Antibody Contacts on a Helical Face of an Oomycota DUF4145 Domain

Target, a DUF4145 domain-containing protein from Oomycota: MGNVSSKNGFVYSANDYQLAIEASKELEFLLETHFGAHGQGLHERVSSVETSIPVPTVRSIRYVATLRNRLIHDREMRALPDRAMFIKKFDDAMAEINIILEKRRIDAGGGQAPGECIIS

Starting antibody Fv, heavy chain (HC) and light chain (LC): VH: QVQLQQPGAELVKPGASVKLSCKASGYTFTDSYIHWVKQRPGRGLEWIGRIYPYNGATKYNEKFKSKATLTVDKPSSTAYMQLSSLTSEDSAVYYCARQNYSLGGPFDYWGQGTTVTVSS VL: QAVVTQESALTTSPGETVTLTCRSSTGAITEEYIVNWVQEKPDHLFTGLIGGTSYRLPGVPARFSGSLIGNKAALTITGAQTEDEAIYFCALDDGDTVVFGGGTKLTVL

Predicted structure:
């Protein structure tokens, strides 16, 4: 499998706060850079471009954003309630975004016929 | 102080259309979703849809997709819902509500509702 | 489309702990949902209480708390007060669409 996002150096911190903050920042960056997203946080950025993104991808991004915001704002919440699920939702969002970006590259004449590896 | 101001009542005839207003104040209008909700006695609350005022992007409950049209006017900080082809089933109280995702997604402020009565 | 079910009515007394629940027809309410709780008082006065399942909004009394219990979302009022007499709605937001419950009328006698 082409693992362009995994080769982009994202580190899954063992600290849940750091993981949530860094995952949110990565998605914010990708939405801003490649989709023209606007807004202060991840929820606002995905809202600004949600018609350009498949519904399952929007759901995954909102899950990440919501859990990050709960960790920051809810004094009773001191860890992710399900760390494995958080990582899965983040990975799903990253994978779907990379699929969209590769399709854009191919449609713009930058790629080859189906079957080529898209490894960086 | 955040407020969502709605007119108290609208009396309309079957087959006509009505445009309900929701004037927001006390916050940056473009930063939060506005949701529209229908209330009939004994039927609970029904979610109609939402609009993101920054760019006008909408999402509708499928049940209301052919009934309701959501728009905003950014200069006046006003959200609108147009209901078309009115029938007695549309007689209800209609609320606008703000959703602030940066606080975990609550419906934190609500208008007082507009009572729509469809009668001949 | 999912149907969200709440107790139609509950009665409690001042000082008691009461728990209102919210159940989805499509399965367990998990952390994939953003669960909201809203209070309606007379003359259509709606006030947000809880967002993101458990986050109590600023200004909401500390006696209100939200959680997931088993397959349901729950709003717990610890030490109910007479002014808590109201109708309480839950709303399930799956990141795309929202479904409201039928509401629970809470009486405090």
């Amino acid at each position: 499998m082409g693992n362009v996002s995994s080769k982009n150096g994202f580190v899954y911190s063992a600290n849940d706060y750091q993981l949530a903050i860094e995952a949110s920042k990565e998605l914010e960056f990708l939405l801003e850079t490649h989709f023209g997203a606007h807004g202060q946080g991840l929820h606002e950025r995905v809202s600004s471009v949600e018609t350009s993104i498949p519904v399952p991808t929007v759901r995954s991004i909102r899950y990440v954003a919501t859990l990050r915001n709960r960790l920051i704002h809810d004094r009773e919440m001191r860890a992710l309630p399900d760390r494995a699920m958080f990582i899965k939702k983040f990975d799903d969002a990253m994978a779907e975004i990379n699929i969209i970006l590769e399709k854009r590259r191919i449609d713009a004449g930058g790629g080859q016929a189906p079957g080529e590896c898209i490894i960086s | 102080q955040v407020q969502l101001q709605q007119p108290g009542a609208e009396l309309v005839k079957p087959g006509a259309s009505v445009k309900l207003s929701c004037k927001a104040s006390g916050y940056t209008f473009t930063d939060s979703y506005i949701h529209w909700v229908k209330q009939r006695p004994g039927r609970g609350l029904e979610w109609i849809g939402r609009i993101y005022p920054y760019n006008g992007a909408t999402k509708y409950n499928e049940k209301f997709k052919s009934k309701a049209t959501l728009t905003v006017d950014k200069p006046s900080s006003t959200a609108y819902m147009q209901l078309s082809s009115l029938t007695s089933e549309d007689s209800a109280v209609y609320y606008c509500a703000r959703q602030n995702y940066s606080l975990g997604g609550p419906f934190d402020y609500w208008g007082q509702g507009t009572t729509v009565t469809v009668s001949s | 489309q999912a149907v969200v079910t709440q107790e139609s009515a509950l009665t409690t007394s001042p000082g008691e702990t009461v728990t209102l629940t919210c159940r989805s027809s499509t399965g367990a309410i998990t952390e994939e949902y953003i669960v909201n709780w809203v209070q309606e008082k007379p003359d259509h006065l709606f006030t947000g209480l809880i967002g993101g399942t458990s986050y109590r909004l600023p200004g909401v009394p500390a006696r209100f708390s939200g959680s997931l219990i088993g397959n349901k979302a729950a709003l717990t009022i610890t030490g109910a007060q007479t002014e808590d007499e109201a109708i309480y709605f839950c709303a399930l937001d799956d990141g795309d669409t929202v479904v409201f419950g039928g509401g629970t009328k809470l009486t405090v006698l």

The antibody sat on a mostly helical face of the target, with H38 and G39 contributed by a loop. Residues are numbered sequentially along each chain. Two kinds of target chemistry dominated the site: acidic E44 and E50, and basic R59, R62, R70 and K89. Smaller polar residues, S47 and S48, lay among them. In the starting design, HC Y33 hydrogen-bonded to target S47, E50 and R62, while HC R50 formed a salt bridge with E50. HC Y52 and Y54 lay against the serines, and HC Y101 against H43 and R62. On the light chain, E32 paired with target K89, D94 and D96 with R59, and S54 hydrogen-bonded to R70 and D74. All structures and all effects on binding described here were computed, not measured in the laboratory.

The first candidate carried HC S102N, in the CDR-H3 loop. It was predicted to weaken binding greatly, so S102 stayed. The serine had only grazed target E44, N69 and H73. The asparagine hydrogen-bonded to E44, and its backbone did the same to N69, while HC Y33 lost its hydrogen bond to S47. The new bonds did not bring a better prediction, and the contacts do not explain why.

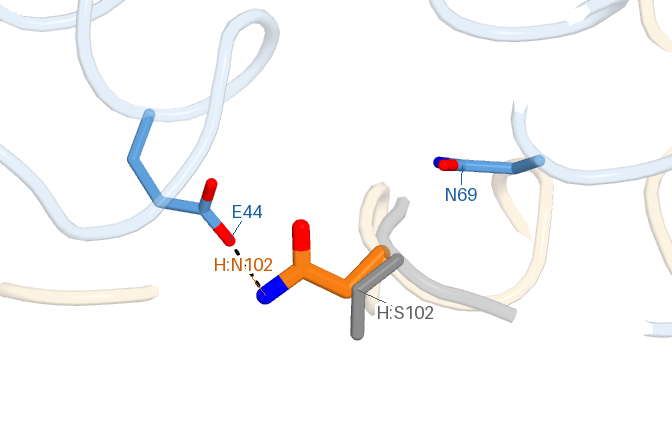
Close-up of HC S102N with target E44 and N69; the old side chain is gray, the new one orange and the target's residues blue. Throughout, dashed lines are the polar contacts of just the one model drawn; the text counts only contacts that most of the models share.

The next candidate carried HC P106I, further along CDR-H3. Predicted affinity was about the same, and P106 was kept. Neither proline nor isoleucine made a steady contact with the target, which probably explains why the swap mattered so little.

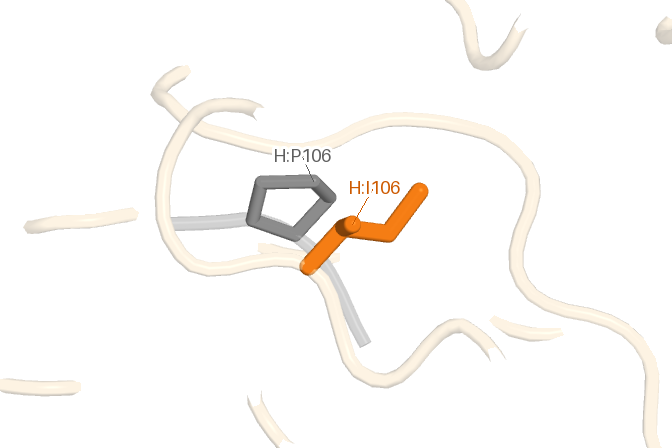
Close-up of HC P106I, with no target residue close enough to be drawn.

LC S54D, in CDR-L2, was tried next. This mutation was predicted to strengthen binding, and D54 was carried forward. The serine's hydrogen bonds to target R70 and D74 gave way to a salt bridge between D54 and R70. An acid facing a basic arginine is a likely reason for the gain. It came even though HC Y33 lost its hydrogen bond to S47 and LC D94 its salt bridge with R59; D94 still reached R59 through its backbone.

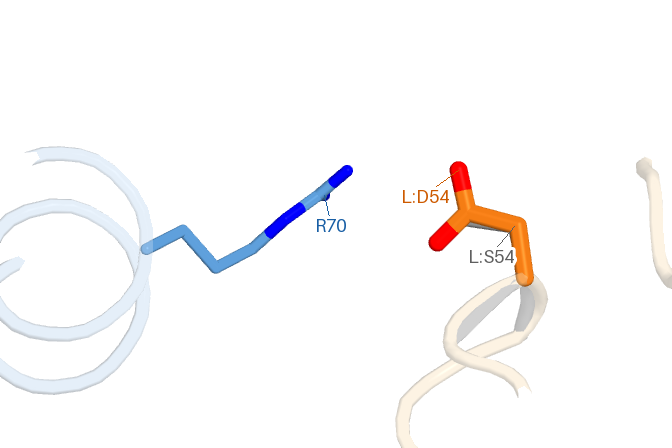
Close-up of LC S54D with target R70.

HC S102N was then repeated, now alongside LC D54. Predicted affinity was again far lower, and the best design so far was unchanged. This time the whole complex shifted. The backbone of N102 hydrogen-bonded to target H73, but HC Y54 no longer lay against S48, and the backbone bonds from HC Y101 to H43 and from LC D94 to R59 disappeared. LC D54 also came close to target D74, an unfavorable pairing of like charges that may have contributed.

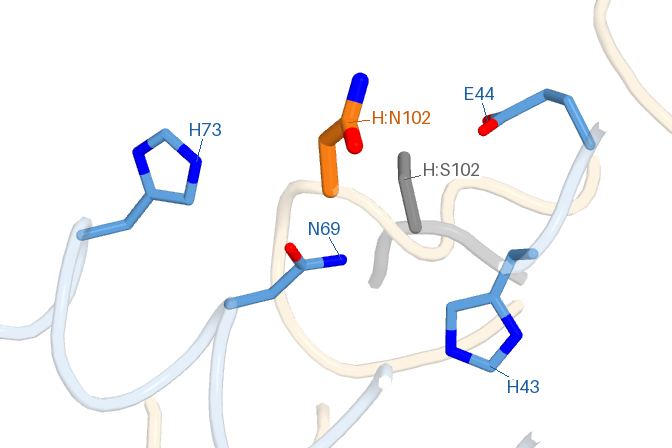
Close-up of HC S102N in the LC D54 background, with target H43, E44, N69 and H73.

Four mutations came together in the following candidate: HC Y52Q and Y101E, with LC D54Q and Y55K. The set was predicted to weaken binding greatly and was not kept. The antibody settled differently on the target. Q52 had no steady contact where Y52 had covered S47 and S48, E101 only grazed Q40 and E44, and Q54 turned to D74 in place of R70. K55 did gain a hydrogen bond to the backbone of H73. One plausible factor is the loss of charge at LC 54, since glutamine cannot form a salt bridge with R70, but the four effects cannot be separated.

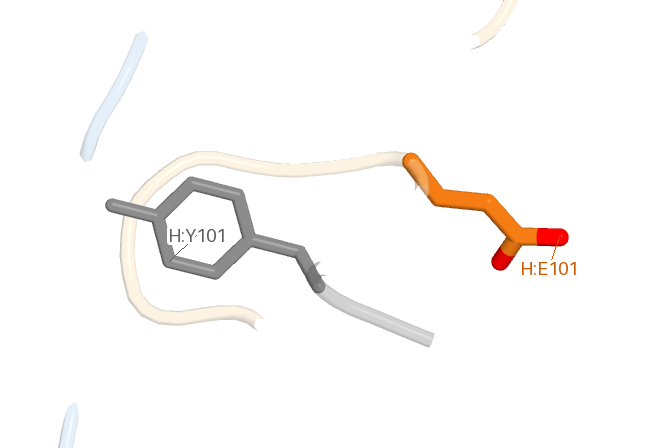
Close-up of HC Y101E from the four-mutation candidate, with no target residue close enough to be drawn.

HC G104S, in CDR-H3, was tested alone. It was predicted to weaken binding, though less severely than S102N, and G104 remained. Glycine had made only slight contact with target T66; serine touched T66 and R70 just as lightly. HC Y33 even regained its hydrogen bond to S47. Nothing in these contacts accounts for the decline.

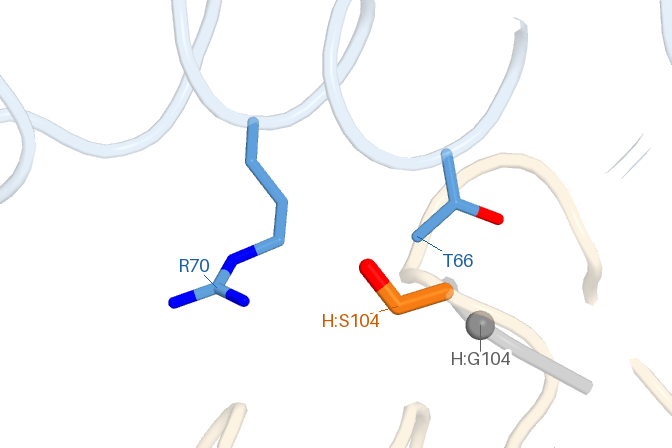
Close-up of HC G104S with target T66 and R70.

Another candidate combined HC Y52H and Y54G with LC Y55K and T97P. Its predicted affinity was far lower, and none of the four was retained. The model gave no reliable placement on the target, so the new contacts cannot be read. In the best design so far, Y52 had covered S47 and S48, and Y54 had covered H38 and S48. Glycine has no side chain to replace the second of these rings, a probable part of the loss.

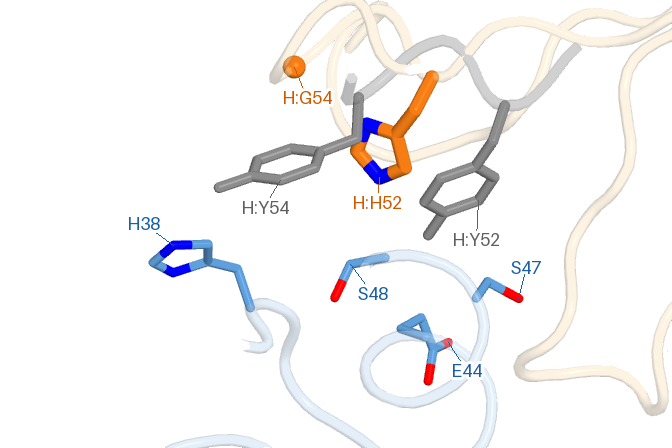
Close-up of HC Y52H and Y54G with target H38, E44, S47 and S48.

HC Y52M and G104R were then joined with LC E32A and Y55N. This combination was predicted to weaken binding greatly, and the earlier residues stayed. Again the placement was too uncertain to interpret. Methionine is greasy but not aromatic, so it may be a poor stand-in for Y52 beside the polar serines; the other three mutations could matter as much.

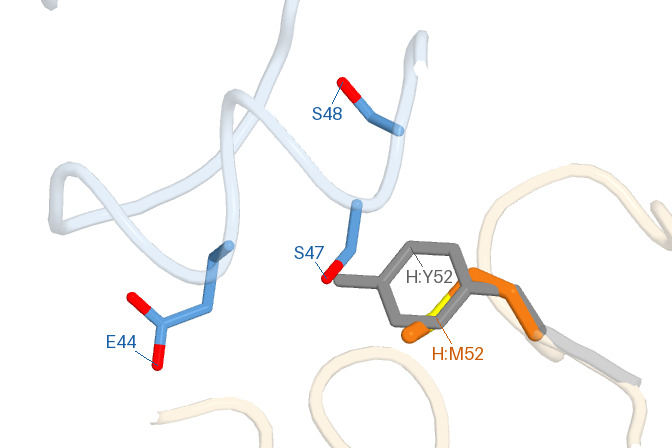
Close-up of HC Y52M with target E44, S47 and S48.

The next set was HC Y52H, A57T and Y101H, plus LC D94R. Predicted affinity fell far below that of the best design so far, which was left as it was. No dependable arrangement emerged. The clearest concern is D94R, which would put a positive charge near target R59, where like charges repel.

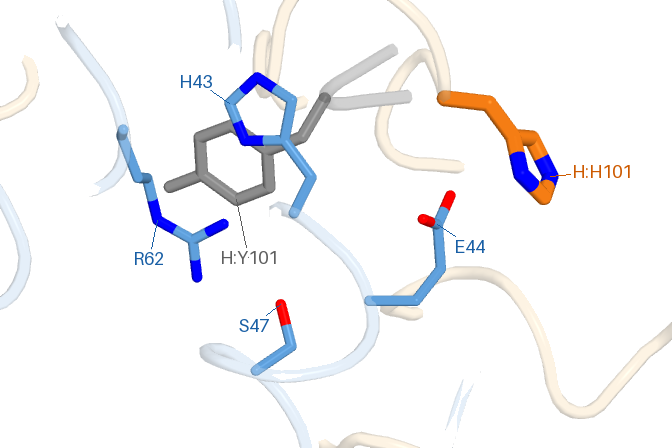
Close-up of HC Y101H with target H43, E44, S47 and R62.

A further candidate carried HC D31Y in CDR-H1 and LC E32P, D54S and D94F. Together they were predicted to strengthen binding, and all four were carried forward, which returned LC 54 to serine. HC D31 had only brushed target E44, whereas Y31 lay against it. LC P32 rested on Y63, and LC E31 formed a salt bridge with R59. F94 kept the backbone hydrogen bond to R59 that D94 had made, while S54 made only light contact with R70. Replacing an acid near acidic E44 with a neutral ring plausibly helped, but the credit belongs to the set.

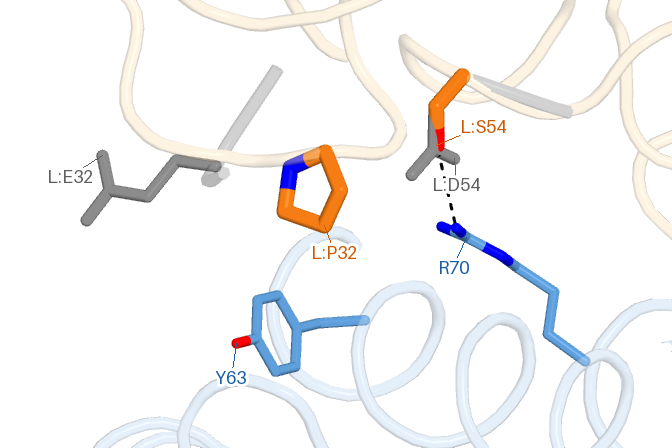
Close-up of LC E32P and D54S with target Y63 and R70.

HC Y31F and Y33F were next combined with LC F94L and G95T. The group was predicted to weaken binding greatly, and none was adopted. The model could not place this antibody with confidence. Phenylalanine keeps the ring of Y33 but lacks its hydroxyl, so the side chain could no longer hydrogen-bond to S47, E50 or R62. That is a likely contributor, not an isolated cause.

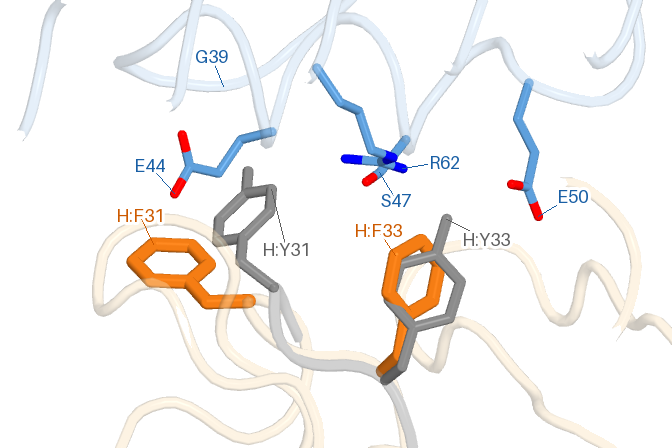
Close-up of HC Y31F and Y33F with target G39, E44, S47, E50 and R62.

HC Y101D was tested alone. It was predicted to weaken binding greatly, and Y101 was retained. The tyrosine had lain against target H43 and R62; no trustworthy contacts were available for the aspartate. An acid might seem suited to R62, but it is much smaller than tyrosine and has no ring, which probably cost more than its charge could return.

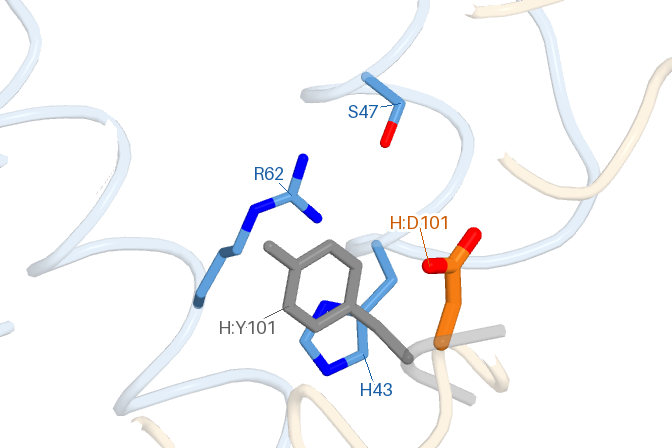
Close-up of HC Y101D with target H43, S47 and R62.

HC Y31G, also on its own, removed the side chain resting against target E44. Predicted affinity was far lower, and Y31 stayed. With no confident placement for the glycine version, the simplest inference is that the tyrosine's bulk matters here.

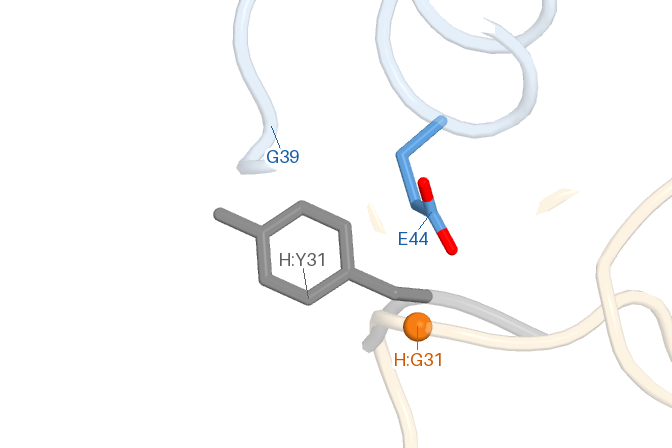
Close-up of HC Y31G with target G39 and E44.

LC P32V changed only the residue beside target Y63. It was predicted to weaken binding greatly, and P32 was kept. Valine is also nonpolar, so greasiness alone does not seem to be enough. Proline's rigid ring may matter, although the model offered no reliable contacts for valine to test this.

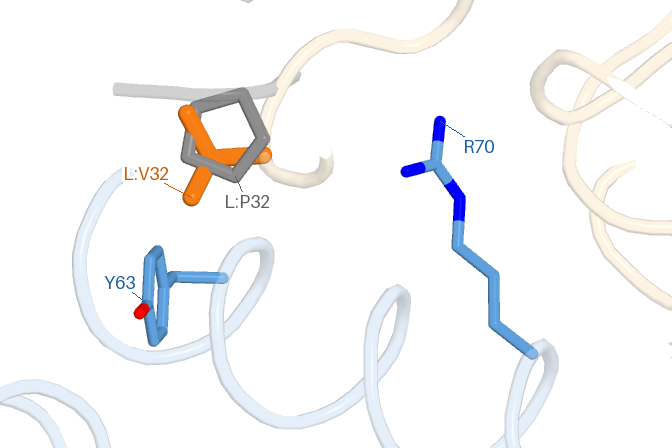
Close-up of LC P32V with target Y63 and R70.

HC N100L was grouped with LC E31H, S54K and Y55N. Predicted affinity was far lower, and the best design so far stood. The placement was once more unreliable. LC E31 had formed salt bridges with target R59 and K89, which histidine could not replace with a negative charge of its own; K54 would also bring a positive charge near R70. Either may have contributed.

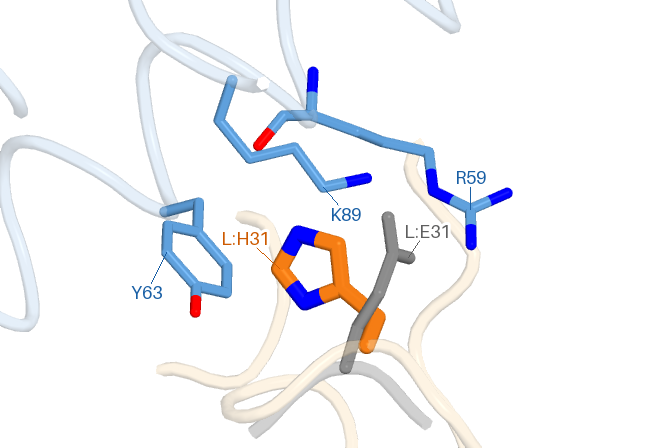
Close-up of LC E31H with target R59, Y63 and K89.

That left the design with HC D31Y, LC E32P and LC D94F as the overall best, with predicted binding far stronger than the starting antibody's.

Best design, HC and LC: VH: QVQLQQPGAELVKPGASVKLSCKASGYTFTYSYIHWVKQRPGRGLEWIGRIYPYNGATKYNEKFKSKATLTVDKPSSTAYMQLSSLTSEDSAVYYCARQNYSLGGPFDYWGQGTTVTVSS VL: QAVVTQESALTTSPGETVTLTCRSSTGAITEPYIVNWVQEKPDHLFTGLIGGTSYRLPGVPARFSGSLIGNKAALTITGAQTEDEAIYFCALDFGDTVVFGGGTKLTVL

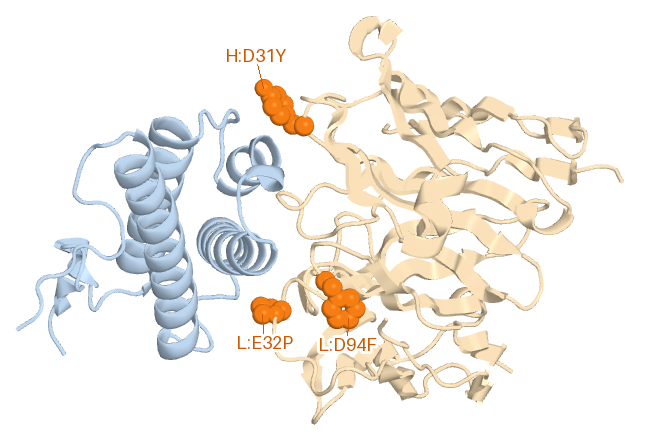
The whole complex, with the target pale blue, the antibody pale orange and the side chains that differ from the start shown as orange spheres.

The predictions favor a binder that meets this target with tyrosines on the heavy chain and suitable charge on the light chain. HC Y101, against H43 and R62, and HC Y31, against E44, have the clearest support, because single changes to aspartate and glycine respectively were predicted to be very costly. HC Y33 links S47, E50 and R62, and HC Y52 covers S47 and S48. Every candidate that altered either one fared far worse, but always with other mutations present. HC R50 suits acidic E50, though it was never varied.

On the light chain, an acid at 31 suits R59 and K89, and proline at 32 suits Y63; valine was a poor substitute there. Position 54 is less settled: aspartate beat serine when tested alone, yet serine sits in the best design. Phenylalanine at 94 is acceptable in that design, where the backbone still reaches R59.

The predictions advise against asparagine at HC 102, which failed in two backgrounds, and against even a small side chain at HC 104. Positive charge near R59 or R70 is best avoided as well, though that warning rests on combined mutations and general chemistry. Finally, an added hydrogen bond is not a gain in itself: HC S102N formed new ones and was still predicted to bind far less well.